# Editing an antibody against a cyanobacterial acyl carrier protein

The surface this antibody covered on the acyl carrier protein from Cyanophyceae was mostly helical, with aspartates and glutamates set among polar and aliphatic side chains, and a loop alongside. All structures and changes in binding described here were computed, not measured.

Target sequence: MSEQAKINETVQDIVLDCIQEVTTQGWGRIQIEQGAAANILAGGGYIDSLGLTSLLIAIEQDIEAELGFTMNLTSTITEITPSSTNPLATVGSLTDYIVDCIHNATVCGGV

Starting antibody Fv: VH: EVQLVESGPSLVKPSQTLSLTCSVTGDSIIRRRWNWIRKFPGNKLEFMGYIKRAGKTSYKPSLKSRISITRDTSKNQYFLQLNSVTAEDTATYYCARWRRSGSEDEKGKAYWGQGTSVTVSS VL: DIQMTQTTSSLSASLGDGITISCRASQDIDDYLNWYQQKPDGTVKLLIYYASTLASGVPSRFSGSGSGTDYSLTISNLEQEDIATYFCQQDFSQPRTFGGGTKLEIK

In silico complex, binder last:
Amino acid sequence: MSEQAKINETVQDIVLDCIQEVTTQGWGRIQIEQGAAANILAGGGYIDSLGLTSLLIAIEQDIEAELGFTMNLTSTITEITPSSTNPLATVGSLTDYIVDCIHNATVCGGV
Amino acid sequence: EVQLVESGPSLVKPSQTLSLTCSVTGDSIIRRRWNWIRKFPGNKLEFMGYIKRAGKTSYKPSLKSRISITRDTSKNQYFLQLNSVTAEDTATYYCARWRRSGSEDEKGKAYWGQGTSVTVSS
Amino acid sequence: DIQMTQTTSSLSASLGDGITISCRASQDIDDYLNWYQQKPDGTVKLLIYYASTLASGVPSRFSGSGSGTDYSLTISNLEQEDIATYFCQQDFSQPRTFGGGTKLEIK
């Protein structure tokens, strides 16, 4: 398995784990069994603003602890232009956004 | 293949701390969630808590004041400490790695240890 | 905490029969319901997850059904190896909770 594929797998696992933690705390309902296709903000899922903030913070923490990358998802995601794919649509789109952040640290507020 | 093995004392006196070890082979405890469960006399099961990535823990609220779950990633082991035990803590204790929802690579896999019997008695 | 109720604590049945074990949650758990089998020797195996999905390696004579608060495990064509205690477990919210178990015996 390539280094790129291992990073992608690890990031998706972190995203899914953090979503499960948020939903089991009662801050949202996301059909996590759909894996990468699971809706976060797209139709079929629900997460309130506290849950979304908690999710992004938890992901930032776990990425830094396991992979060593620092990022600020809560501020950088909210600054996405209308012409961009919404990274908060699904688990897959969020994973892809975070993987891009890892490869381009200046985009997502990393150091 | 993933294997979990519980170890620790079989007899603990009331008011003491119960300390158990789960030794894990076939997977790294840095990833996923690593659980402690107990089965009381009469076959009732109780989830006690878990440890996951970054060393984060989650505990059943009724146990939160007495429980601590920790790990040693270099030995691939995680631990249960339950303080101030009483006879009501007599149970068979299990460590387990459950399946993670949404993961395609672990379709329906859950791994439990064989369990270790602990009696709390004077 | 979400209460999980298995009102039947033991069942007796004959080889070749079908049985159904019921599990009720104190609130809607959105199909996040697992079924476990604990053999007499103490070993535990996941049978069903997400209410109706068979775990890897589980015979098709096991099936899960239900939604909302009411769930069922069905075992058709009972075999000697099915002697065990069966637990439901909700995977919807913390803390995870189990039903009281249903012990299956063969007459």

Numbering runs sequentially along each chain and follows no antibody scheme. Each trial edited the incumbent, the best design up to that point.

Trial 1. Heavy-chain Lys52 to Trp, with light-chain Arg96 to Tyr, weakened the modelled interaction. The tryptophan lay against target Asp17 and Glu21 but could not replace the lysine's salt bridge to Asp17. Neighbouring heavy-chain Arg53 also traded its bridges to target Asp13 and Glu66 for a pairing with Asp62. The light-chain position remained marginal.

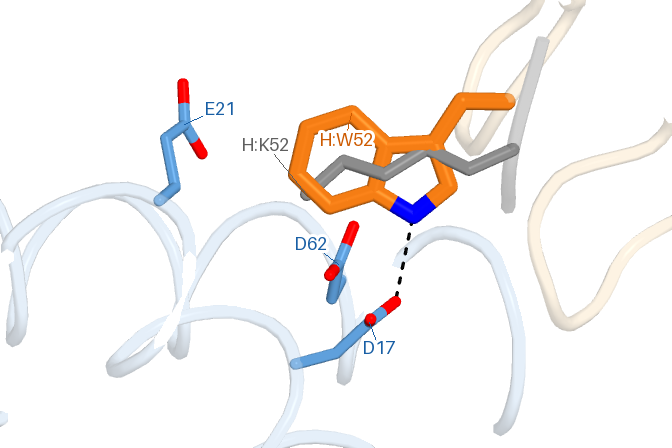
Heavy-chain Lys52 to Trp, with the old side chain gray, the new one orange, and target Asp17, Glu21 and Asp62 blue. In every panel, a dashed line is a polar contact in that particular model; the description keeps to bonds found in a majority of the models.

Trial 2. Heavy-chain Gly102 to Ser and light-chain Asp30 to Ser had a negative predicted effect, so the starting design stayed. The new heavy-chain serine rested on target Leu16, but adjacent Ser101 lost its hydrogen bond to target Glu33. Light-chain position 30 only grazed target Arg29 either way.

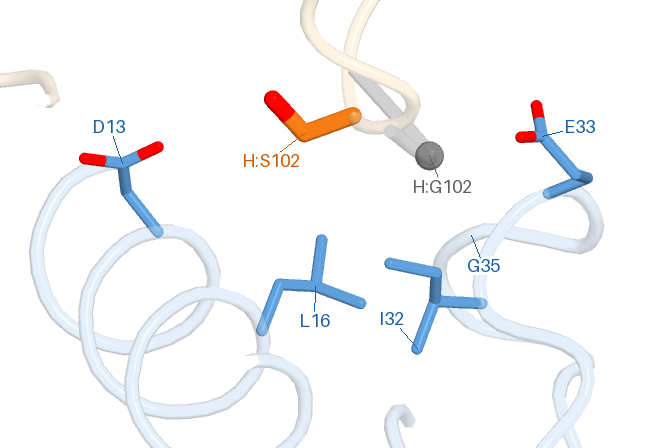
Heavy-chain Gly102 to Ser near target Leu16, Ile32 and Glu33.

Trial 3. With heavy-chain Ser101 to Pro and light-chain Gln94 to Leu, the modelled interaction grew stronger, and both edits were carried forward. Proline gave up the hydrogen bond to target Glu33 but fitted against Gln20, Ile32 and Glu33. Leucine settled onto target Thr24, which glutamine had scarcely reached. Better packing probably outweighed the lost bond.

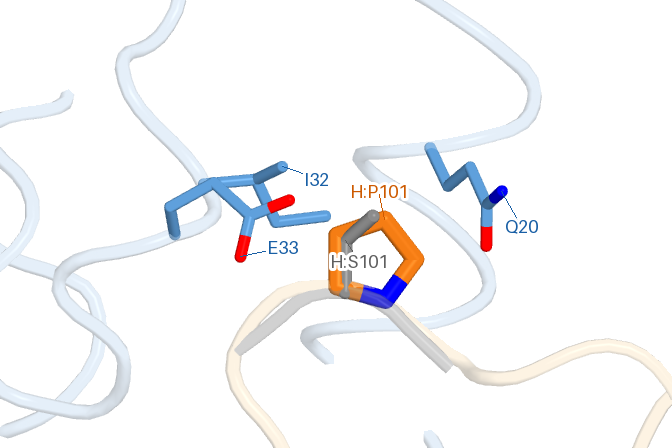
Heavy-chain Ser101 to Pro beside target Gln20, Ile32 and Glu33.

Trial 4. Heavy-chain Arg53 to Lys and Pro101 to Met made the modelled interaction much weaker. Lysine kept the salt bridge to target Asp13 but lost Glu66, perhaps because its small charged tip spans acids less readily than arginine's broad one. Methionine touched the same residues as proline, although it may have loosened the loop.

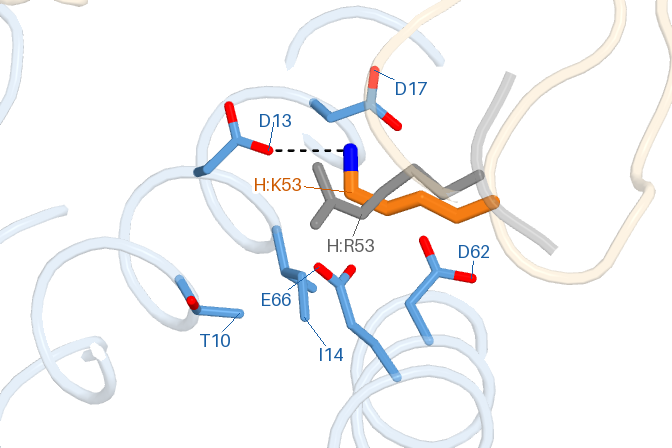
Heavy-chain Arg53 to Lys among target Asp13, Ile14, Asp62 and Glu66.

Trial 5. For heavy-chain Gly102 to Ser with light-chain Leu94 to Ile, the predicted effect was negative. Serine gained a hydrogen bond to target Asp13 and contact with Leu16, but heavy-chain Pro101 came away from target Gln20. Isoleucine met target Glu21 instead of Thr24, so packing gained in trial 3 was undone.

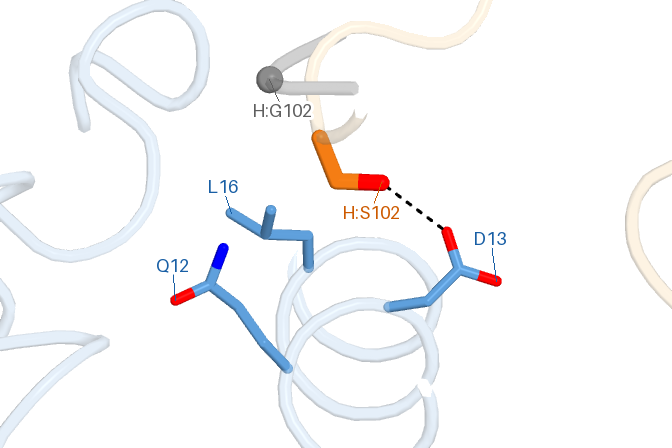
Heavy-chain Gly102 to Ser near target Asp13 and Leu16, with the old binder overlaid on the new pose.

Trial 6. Heavy-chain Arg33 to Asn and Ala54 to His left the modelled interaction weaker. Arginine had formed salt bridges with target Asp17 and Glu21, whereas the shorter asparagine made no lasting contact. Histidine added a hydrogen bond to target Asp62 and leaned on Ala65, apparently too little compensation, as nearby salt bridges also broke or shifted.

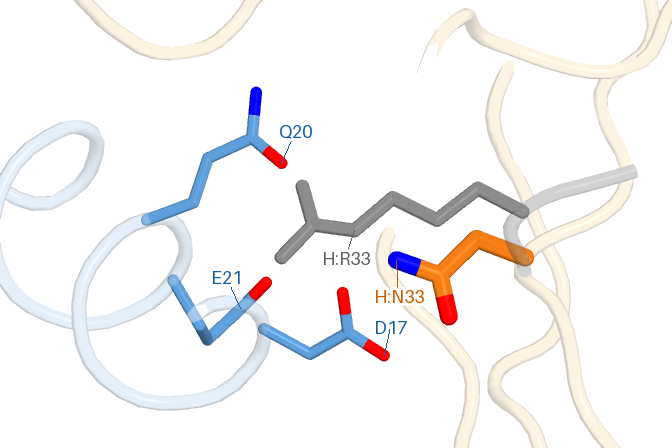
Heavy-chain Arg33 to Asn facing target Asp17, Gln20 and Glu21.

Trial 7. Heavy-chain Arg33 to Phe and Lys52 to Arg had a positive predicted effect, giving a new incumbent. Phenylalanine surrendered the salt bridges too, but its ring covered target Asp17, Gln20 and Glu21. The new arginine bridged target Glu21 and Asp62, where lysine had bridged Asp17 and Glu21. Bulk may therefore substitute for charge at heavy-chain position 33, though neither edit was tested alone.

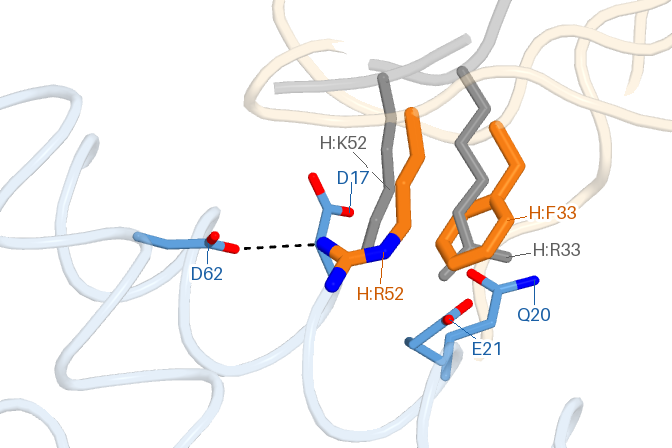
Heavy-chain Arg33 to Phe and Lys52 to Arg with target Asp17, Gln20, Glu21 and Asp62.

Trial 8. After heavy-chain Arg52 to Ile and light-chain Arg96 to Tyr, the modelled interaction was about the same, and the incumbent stayed. Isoleucine replaced the bridges to target Glu21 and Asp62 with packing against Asp17. Heavy-chain Lys56 picked up target Glu21 and the tyrosine rested on target Thr24, which may have offset the loss.

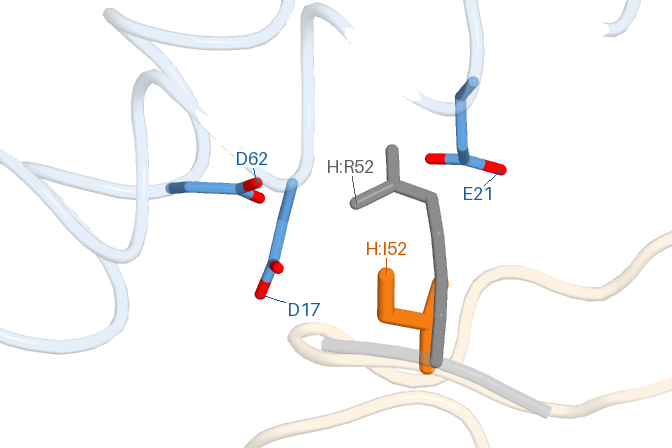
Heavy-chain Arg52 to Ile near target Asp17, Glu21 and Asp62.

Trial 9. The predicted effect of heavy-chain Arg32 to Thr and Arg52 to His was strongly negative. With threonine, a hydrogen bond from the binder's backbone to target Asp17 disappeared. Histidine, shorter than arginine and usually neutral, only brushed target Glu21 and Asp62. New salt bridges elsewhere apparently could not make up the difference.

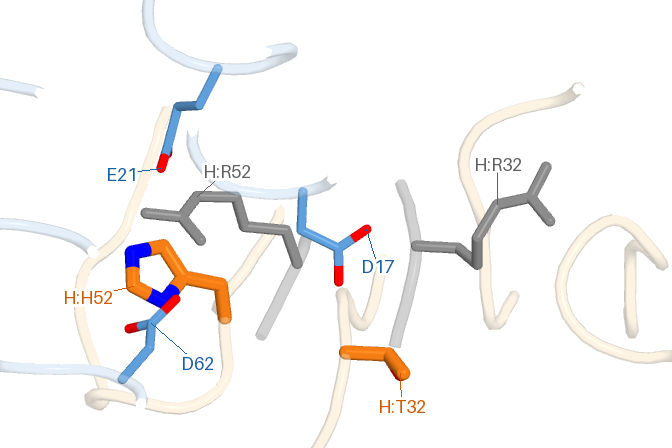
Heavy-chain Arg32 to Thr and Arg52 to His with target Asp17, Glu21 and Asp62.

Trial 10. Pairing heavy-chain Arg52 to Lys with light-chain Phe92 to Pro weakened the modelled interaction. Lysine held target Glu21 but not Asp62. Proline, which lacks both an aromatic ring and a backbone amide hydrogen, lost phenylalanine's packing and backbone hydrogen bond with target Arg29. Either edit could have been responsible.

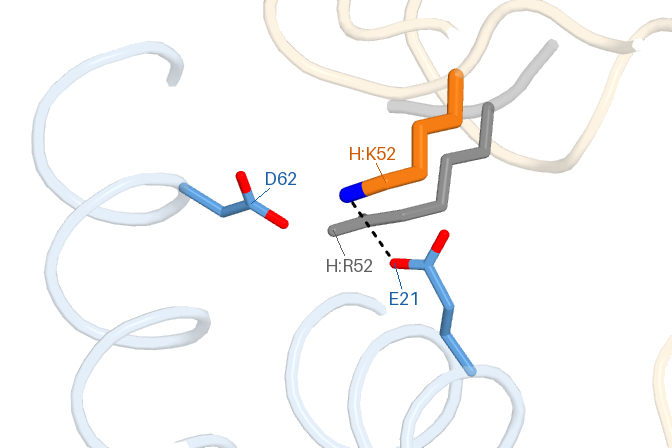
Heavy-chain Arg52 to Lys beside target Glu21 and Asp62.

Trial 11. Heavy-chain Pro101 to Arg and light-chain Ser93 to Leu strengthened the modelled interaction, and both were kept. Where proline had touched target Ile32, arginine lay along Gln20 and Thr24, hydrogen-bonding to Thr23 and, through its backbone, to Gln20. Leucine also reached target Thr24 from a previously idle position. The arginine formed no salt bridge, so any contribution probably came from reach and hydrogen bonding.

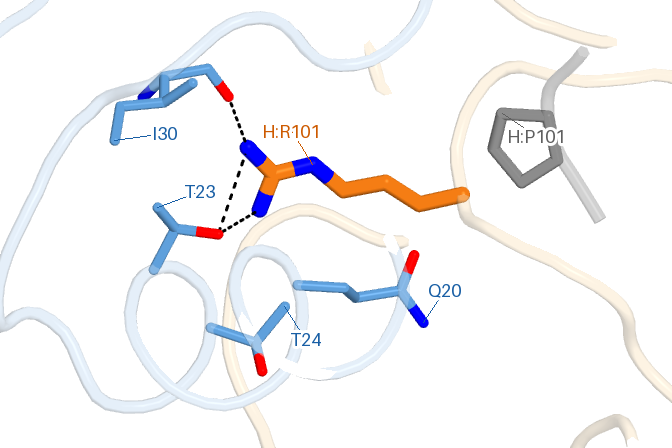
Heavy-chain Pro101 to Arg near target Gln20, Thr23 and Thr24, with the old binder overlaid on the new pose.

Trial 12. Light-chain Asp30 to Leu and Tyr50 to Lys had a roughly neutral predicted effect and were not adopted. Leucine still lay against target Arg29 without the salt bridge, suggesting that this charge pair added little. The lysine, like the tyrosine before it, hardly reached target Glu33.

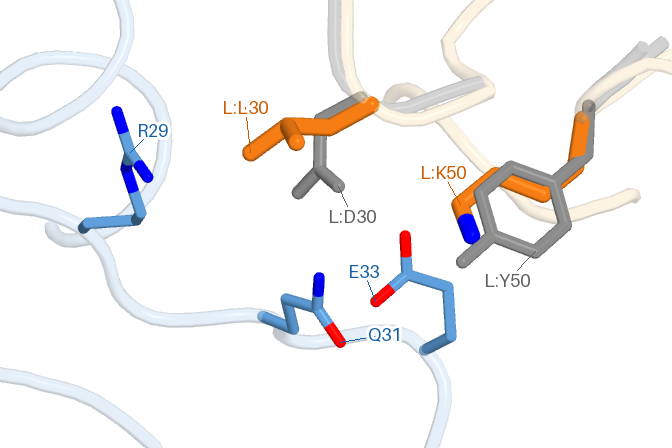
Light-chain Asp30 to Leu and Tyr50 to Lys with target Arg29, Gln31 and Glu33.

Trial 13. With heavy-chain Arg53 to Met and Arg101 to Ser, the modelled interaction got weaker. Methionine preserved contact with target Ile14 but, being uncharged, forfeited the bridges to Asp17 and Glu66. Serine engaged target Ile32 and Glu33 in place of Gln20, Thr23 and Thr24. Both changes plausibly contributed.

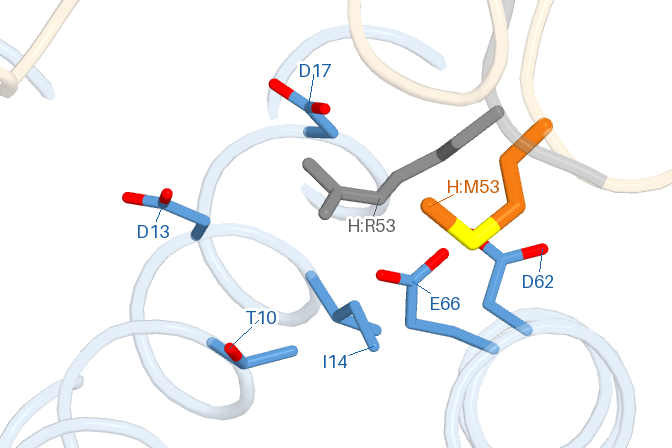
Heavy-chain Arg53 to Met among target Ile14, Asp17, Asp62 and Glu66.

Trial 14. Heavy-chain Ile30 to Arg and light-chain Asp30 to Tyr left the modelled interaction essentially unchanged, and the incumbent remained. Isoleucine had only skimmed target Glu66, and arginine found no stable partner. Tyrosine kept the packing against target Arg29 without the charge pair, as leucine had.

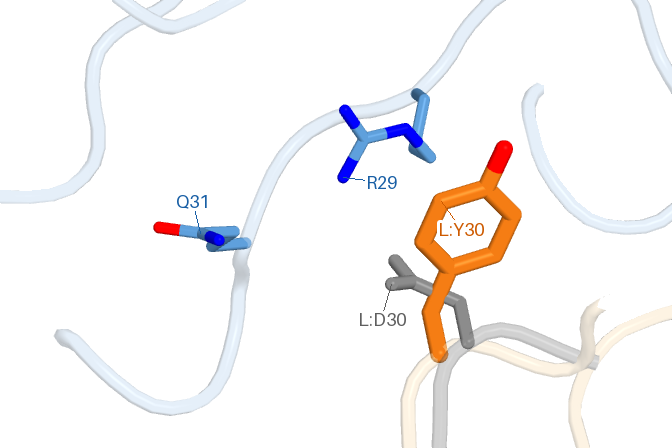
Light-chain Asp30 to Tyr beside target Arg29 and Gln31.

Trial 15. Heavy-chain Arg31 to Leu with light-chain Tyr32 to Thr had little predicted effect, and neither was retained. The heavy-chain position was peripheral before and after. Threonine lost tyrosine's hydrogen bond and packing with target Glu33, but heavy-chain Arg99 formed a salt bridge to that glutamate, possibly compensating.

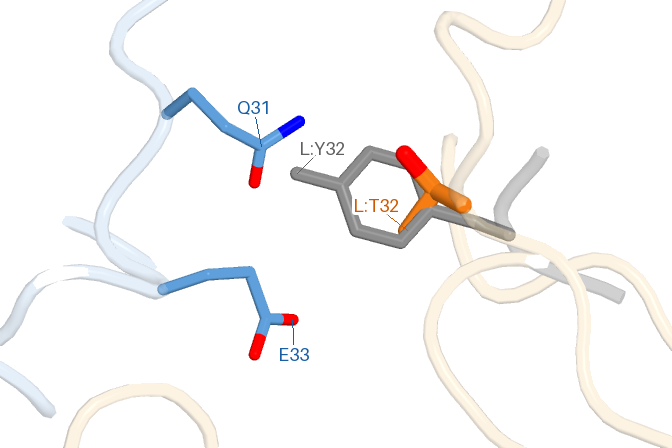
Light-chain Tyr32 to Thr near target Gln31 and Glu33.

The best design came from trial 11, and its modelled interaction was much stronger than that of the start. It carried heavy-chain Arg33 to Phe, Lys52 to Arg and Ser101 to Arg (by way of proline), plus light-chain Ser93 to Leu and Gln94 to Leu.

Final antibody Fv: VH: EVQLVESGPSLVKPSQTLSLTCSVTGDSIIRRFWNWIRKFPGNKLEFMGYIRRAGKTSYKPSLKSRISITRDTSKNQYFLQLNSVTAEDTATYYCARWRRRGSEDEKGKAYWGQGTSVTVSS VL: DIQMTQTTSSLSASLGDGITISCRASQDIDDYLNWYQQKPDGTVKLLIYYASTLASGVPSRFSGSGSGTDYSLTISNLEQEDIATYFCQQDFLLPRTFGGGTKLEIK

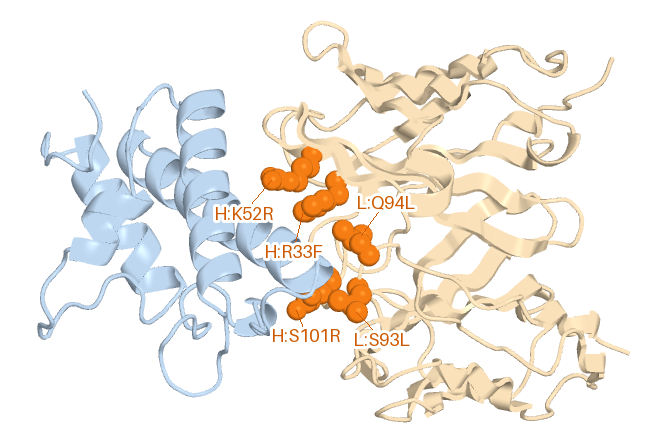
The final complex, with the target pale blue, the binder pale orange and side chains that differ from the start as orange spheres.

Because edits came in pairs, preferences at single positions remain inferences. The predictions favored long, positive side chains facing the target's helical acids: heavy-chain Arg53 at Asp17 and Glu66, and heavy-chain Arg52 at Glu21 and Asp62, alongside the unedited heavy-chain Lys56 and Arg100. Isoleucine was tolerated at heavy-chain position 52 when other contacts filled in. They also favored a bulky residue at heavy-chain position 33, a long hydrogen-bond donor at 101, and leucines at light-chain positions 93 and 94 against target Thr24. Position 30 in either chain mattered little. The pairs to avoid, by these predictions, included those that replaced heavy-chain Arg53, shortened heavy-chain residue 33 out of contact, or put serine at heavy-chain position 102 or proline at light-chain position 92.